# A minibinder against an ASCH domain protein from Adlercreutzia

The surface we are looking at belongs to an ASCH domain-containing protein from Adlercreutzia. It consists of an exposed strand, a neighbouring helix with both greasy and acidic side chains, and an acidic loop. Our 64-residue binder was modelled across all three.

The target: MDAVLTVKQPYADRIMEGTKRYEFRRKAPARDIDGLYVHIAGTGPYAQAYVGVNCVHTGTPEAIWEYCSECAAIMPPGISREDFFAYFDGCETATAISLAPRPQVLNPPILLEYLGLKGAPQSIAYAKPQQPEIGDYTCPYCGHEQQATYDEWEGSDFEDRTTVWCRRCGQSFDVYREWVAYYTNVDPDPFSMCPGSESTERFRDGWRCRIGGCAAMKED

The starting binder: MEKKNILIRTVKRKDGYPKMILYFIDPETDKPYGVPEIRGRLTEDIVERYKEFLRQIFNVKDID

The binder's third strand paired with the target's backbone at Val56 and Thr58, while its helix lay against the target's Tyr67, Cys71 and Ile74. Every structure and outcome you will meet was computed, and none was measured. Each variant was made from the best design so far and compared with it.

## 1. Isoleucine 38 to threonine

The predicted consequence of mutating isoleucine 38 to threonine was weaker binding. Ile38, on the binder's third strand, had rested against the target's Cys55 and His57. With threonine, the binder could not be placed reliably. Threonine is also branched, but smaller and polar, so it probably covered that patch poorly.

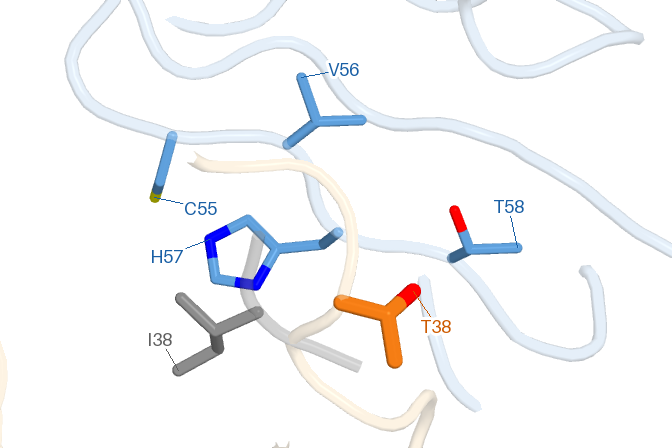
Isoleucine 38 to threonine beside the target's Cys55 and His57, with the old side chain gray, the new one orange and target residues blue. In every panel, a dashed line is a polar contact in that particular model; the discussion ignores those that don't recur across predictions.

## 2. Arginine 39 to isoleucine

The arginine 39 to isoleucine variant lost predicted affinity. One step along that strand, Arg39 had paired backbone to backbone with the target's Val56 and hydrogen-bonded to the backbone of its Pro29. Isoleucine has no side-chain donor, but the variant's position was too uncertain to show what mattered.

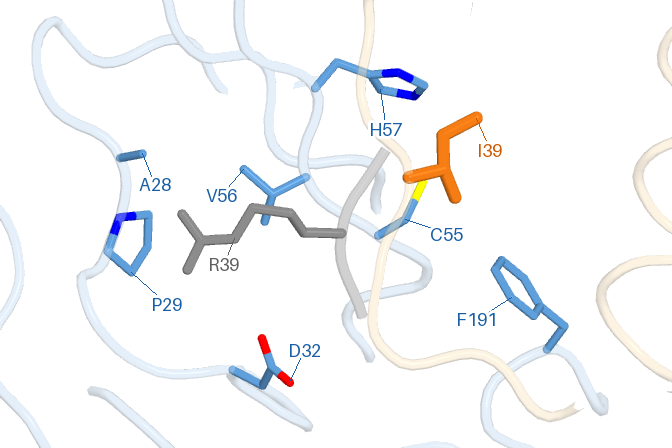
Arginine 39 to isoleucine, with the target's Pro29, Asp32 and Val56.

## 3. Arginine 39 to valine

Where arginine 39 was changed to valine, modelled affinity slipped. Again, no trustworthy arrangement replaced the bonds to the target's Pro29 and Val56. Valine and isoleucine both favor strands, so strand preference alone did not seem sufficient here.

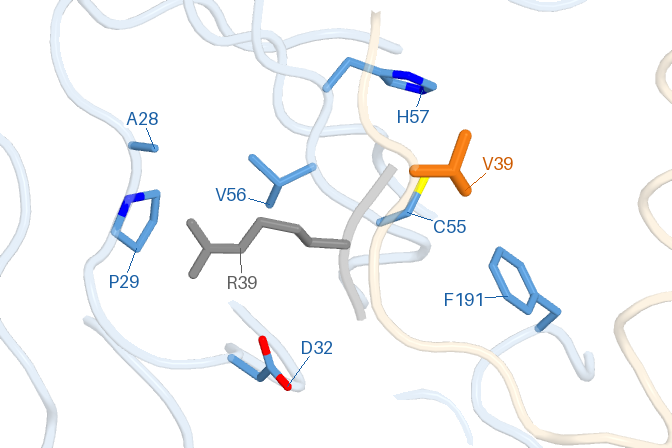
Arginine 39 to valine, near the target's Pro29 and Val56.

## 4. Arginine 39 to tyrosine

As for arginine 39 to tyrosine, the binder ended up binding far better in the prediction. Tyr39 kept the backbone pairing with the target's Val56, gave up the bond to Pro29, and lay against Val56 and Thr58. Elsewhere, the binder's Phe58 lost touch with the target's Cys71.

So the Pro29 bond was dispensable. A broad ring probably covered the target's strand in a way that the shorter, branched side chains could not. This became the best design so far.

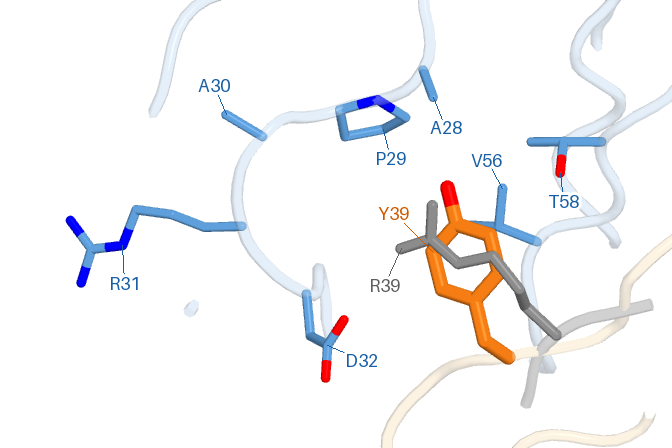
Arginine 39 to tyrosine, with the target's Pro29, Val56 and Thr58.

## 5. Arginine 13 to valine

According to the structural model, arginine 13 to valine sharply decreased binding. Arg13, on the binder's first strand, had formed a salt bridge with the target's Asp32, whereas valine held on to nothing consistently.

Other contacts shifted too. The binder's Asp15 no longer sat near Asp32, its Ile46 met the target's Cys142, and its Arg41 leaned on the target's Asp34 while approaching the like-charged Arg168. The salt bridge may have helped hold the binder in position.

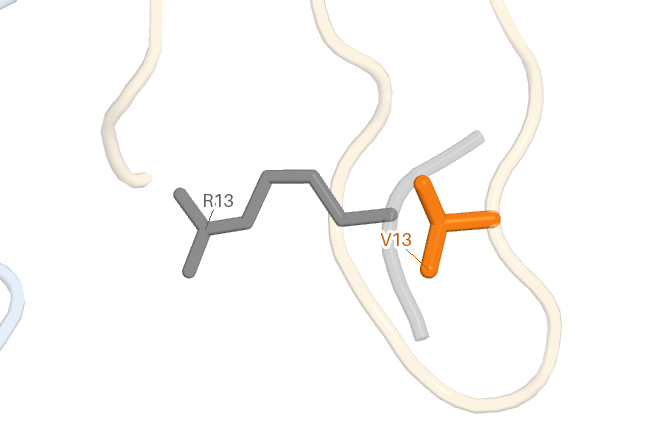
Arginine 13 to valine, with no target residue close enough to draw.

## 6. Aspartate 15 to asparagine

With aspartate 15 changed to asparagine, the binder was predicted to bind the target more readily. Asp15, in a binder loop, had put a negative charge close to the target's Asp32. Asparagine hydrogen-bonded to that residue instead, and the binder's Leu42 gained contact with the target's Cys55.

Notice the economy: an amide of nearly the same shape apparently turned repulsion into attraction. This mutation was carried forward alongside Tyr39.

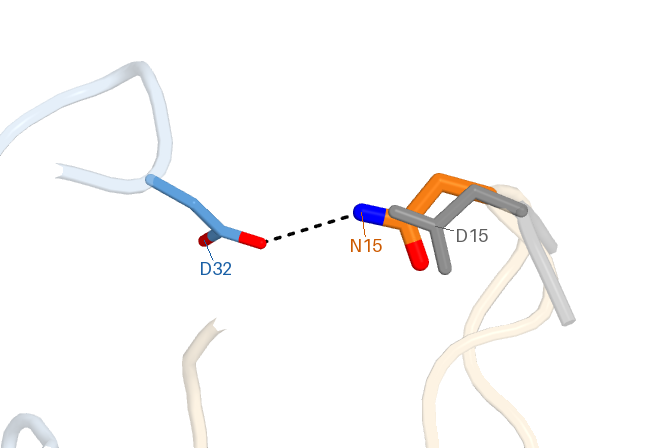
Aspartate 15 to asparagine, beside the target's Asp32.

## 7. Valine 35 to proline

Valine 35 to proline had the computed consequence of much weaker binding. The binder's Val35 had only grazed the target's Thr58, Gly59 and Ala63, yet the variant found no dependable placement. Such light contacts hardly explain the loss. Proline restricts the backbone and lacks an amide hydrogen, so it may have distorted the third strand.

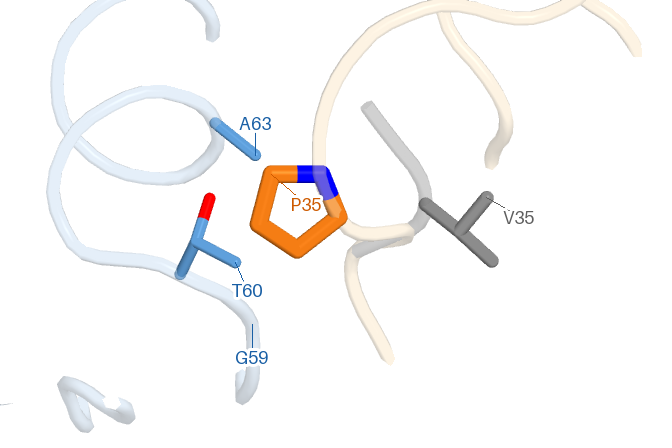
Valine 35 to proline, near the target's Gly59, Thr60 and Ala63.

## 8. Tyrosine 33 to arginine

The tyrosine 33 to arginine variant roughly kept its predicted affinity. Tyr33, also on the third strand, had lain against the target's Glu66 and hydrogen-bonded to it. Arginine made a salt bridge with the same glutamate, apparently an even trade. Tyrosine stayed.

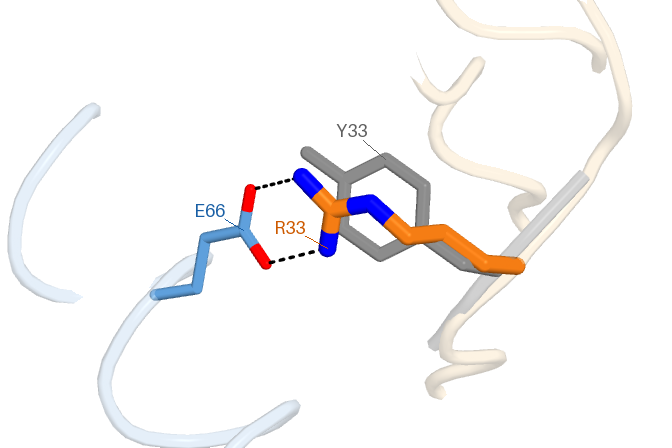
Tyrosine 33 to arginine, with the target's Glu66.

## 9. Phenylalanine 53 to glutamate

Where phenylalanine 53 became glutamate, expected affinity fell steeply. From the binder's helix, Phe53 had nestled against the target's Cys71, Ile74 and Met75. Glutamate made no lasting contact. A carboxylate is costly to strip of water, and this greasy patch presumably offered nothing in return.

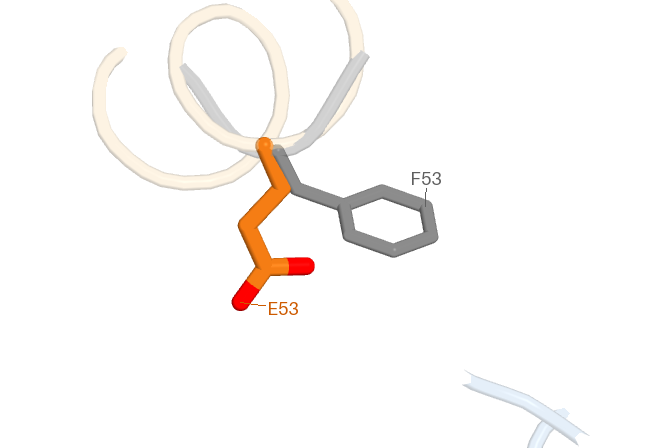
Phenylalanine 53 to glutamate, with no target residue within drawing range.

## 10. Phenylalanine 53 to methionine

As for phenylalanine 53 to methionine, the modelled binder ended up binding worse, though the loss was less severe than with glutamate. Methionine still touched the target's Ile74, but let go of Cys71 and Met75. Being nonpolar seemed to help, while full coverage seemed to need the ring's breadth.

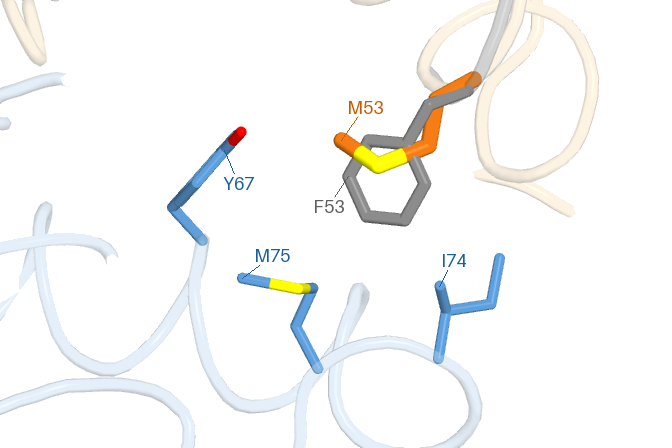
Phenylalanine 53 to methionine, with the target's Tyr67, Ile74 and Met75.

## 11. Arginine 41 to asparagine

In the structural model, arginine 41 to asparagine left binding essentially unaffected. Arg41, in the loop after the binder's third strand, had rested on the target's Asp32 and Asp34 and formed a salt bridge with the latter. Asparagine hydrogen-bonded to Asp34, suggesting that a neutral donor was enough. Arginine was retained.

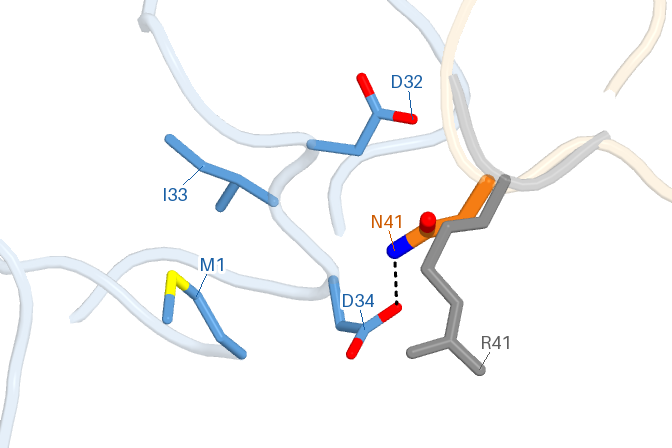
Arginine 41 to asparagine, beside the target's Asp32 and Asp34.

## 12. Isoleucine 38 to arginine

Given isoleucine 38 to arginine, the binder was expected to bind far less readily. By now Ile38 touched the target's Tyr67 as well as Cys55 and His57, and the variant had no convincing docked position. Together with threonine, this suggested a snug, nonpolar site, unsuited to either a small polar group or a long charged one.

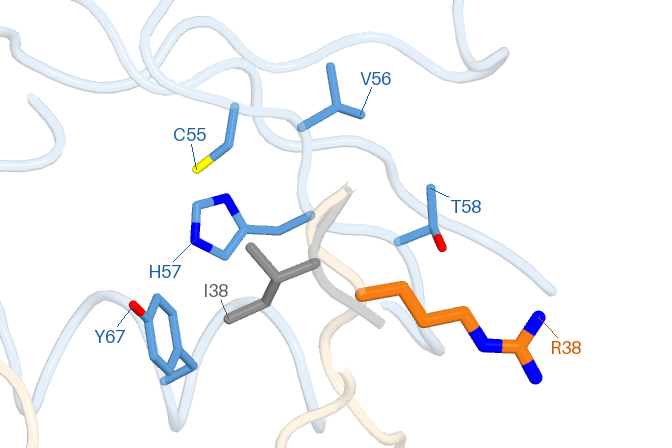
Isoleucine 38 to arginine, among the target's Cys55, His57 and Tyr67.

## 13. Arginine 41 to aspartate

Mutating arginine 41 to aspartate greatly weakened predicted binding. No reliable complex emerged to replace the contacts with the target's Asp32 and Asp34. Compare asparagine, which is almost the same size and was tolerated. The likely trouble was a negative charge facing an acidic loop.

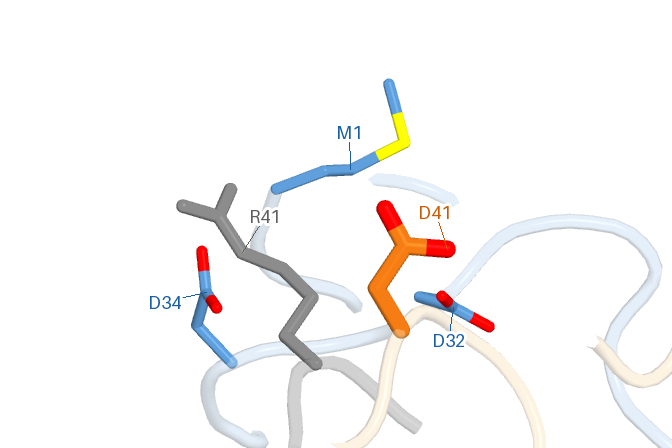
Arginine 41 to aspartate, near the target's Asp32 and Asp34.

## 14. Tyrosine 33 to valine

The tyrosine 33 to valine variant lost much of its computed affinity. The hydrogen bond and packing with the target's Glu66 disappeared, and valine found no regular partner. The binder's Leu42 also left the target's Cys55. Unlike tyrosine or arginine, valine is short and has no side-chain donor, and either shortcoming could have mattered.

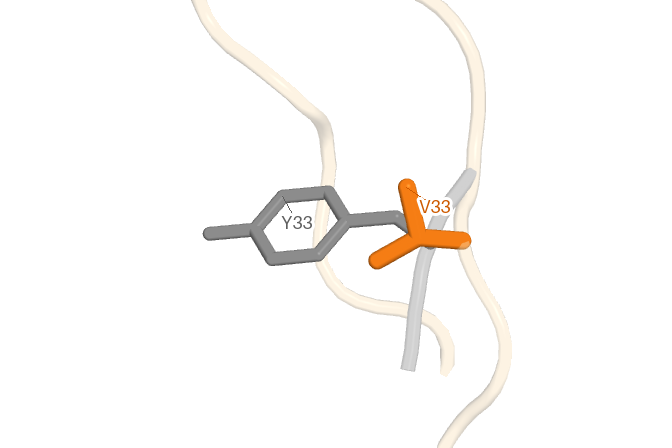
Tyrosine 33 to valine, with no target residue near enough to show.

## 15. Tyrosine 39 to arginine

Where tyrosine 39 was returned to arginine, predicted affinity dropped a long way. Arginine kept the backbone pairing with the target's Val56, recovered the bond to Pro29 and added a salt bridge with Asp32. But the ring's packing against Val56 and Thr58 was gone, as was the contact between the binder's Leu42 and the target's Cys55. Here, covering the strand appeared to be worth more than extra polar bonds.

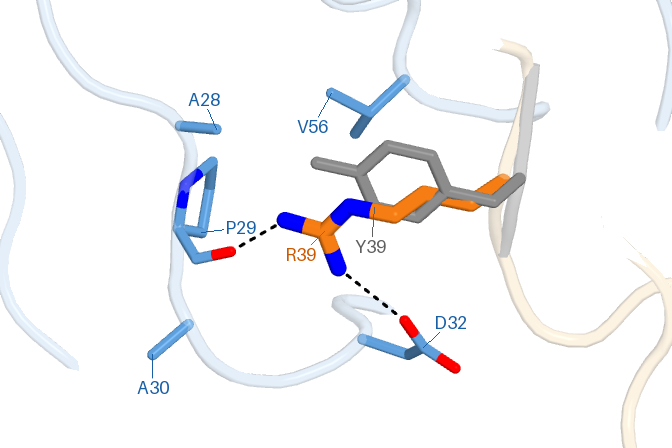
Tyrosine 39 to arginine, with the target's Pro29, Asp32 and Val56.

## 16. Proline 36 to valine

As for proline 36 to valine, the binder ended up with better predicted binding. Pro36, in its third strand, had merely brushed the target's Thr58, Ala63, Ile64 and Tyr67. Valine settled against His57, Ala63 and Ile64, where the target's strand meets its helix. It probably filled that corner better, and may also have suited the strand's backbone. This became the best design so far.

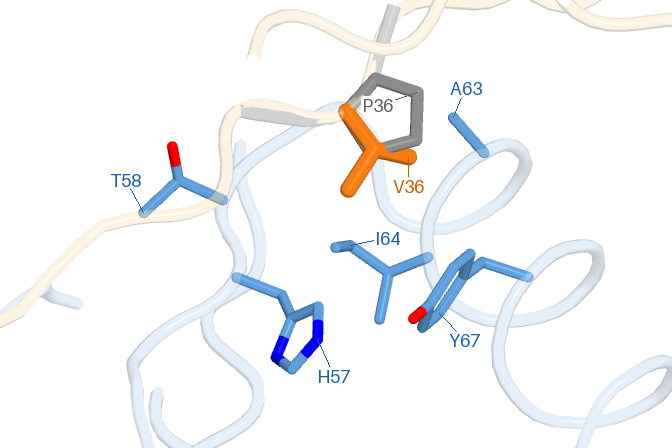
Proline 36 to valine, among the target's His57, Ala63 and Ile64.

## 17. Phenylalanine 24 to lysine

According to the model, phenylalanine 24 to lysine left binding about where it was. Phe24, on the binder's second strand, had lain against the target's Glu66 and Tyr67. Lysine instead formed salt bridges with Glu66 and Glu70.

Around it, the binder's Tyr33 lost its hold on Glu66, and its Lys4 stopped resting on Glu70. Meanwhile the binder's Val36, Arg41 and Gln56 gained contact with the target's Tyr67, Asp34 and Ile74, respectively. Gains and losses seemed to cancel, and phenylalanine stayed.

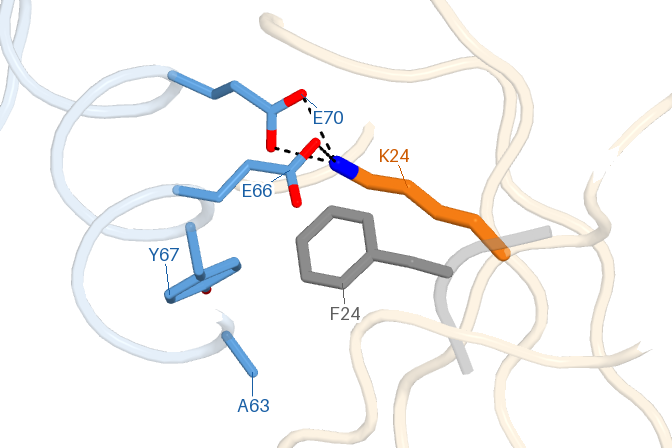
Phenylalanine 24 to lysine, with the target's Glu66, Tyr67 and Glu70.

## 18. Tyrosine 33 to leucine

Carrying tyrosine 33 to leucine, the binder was predicted to bind much less readily, and its position on the target became uncertain. Leucine is larger than valine, but it too cannot replace tyrosine's hydrogen bond to the target's Glu66. Taken together, the variants here suggested a need for a long side chain with a donor at its tip.

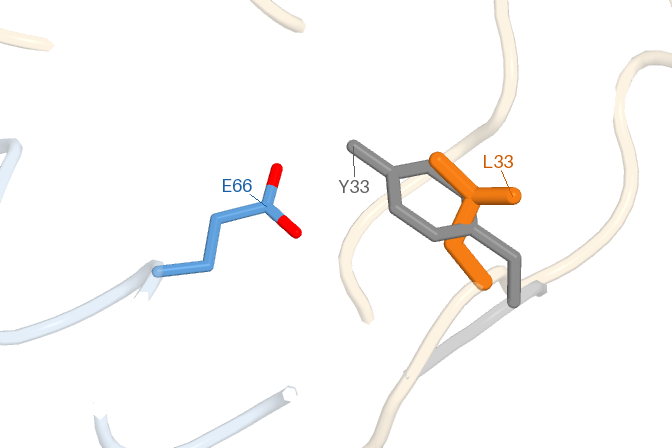
Tyrosine 33 to leucine, beside the target's Glu66.

## What this target wants

The overall best design combined arginine 39 to tyrosine, aspartate 15 to asparagine and proline 36 to valine. It was predicted to bind far better than the start, with a confidently modelled interface.

Its sequence: MEKKNILIRTVKRKNGYPKMILYFIDPETDKPYGVVEIYGRLTEDIVERYKEFLRQIFNVKDID

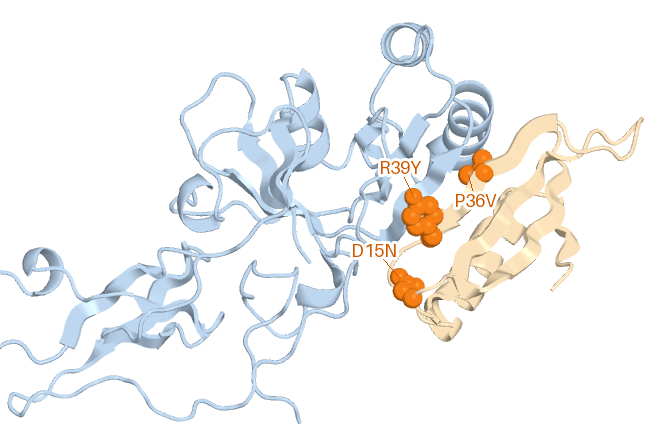
The whole final complex, with the target pale blue, the binder pale orange and the side chains that differ from the start as orange spheres.

Along the target's strand, the predictions favored backbone pairing through the binder's Glu37 and Tyr39, supported by close packing: valine at 36, isoleucine at 38 and an aromatic ring at 39.

Against the target's helix, they favored phenylalanine at binder position 53 and a long donor, tyrosine or arginine, at 33. Position 24 accepted either phenylalanine or lysine. The binder's Lys4, Leu22, Tyr50, Leu54, Ile57 and Phe58 also contacted this helix, but were never varied.

At the acidic loop, the predictions favored positive charges or neutral donors on the binder: arginine at 13, asparagine at 15, and either at 41.

They argued against acids at binder positions 15, 41 and 53, proline at 35 or 36, and polar replacements at 38. They also disfavored valine at 13, methionine at 53, arginine at 39, and purely aliphatic side chains at 33 or 39.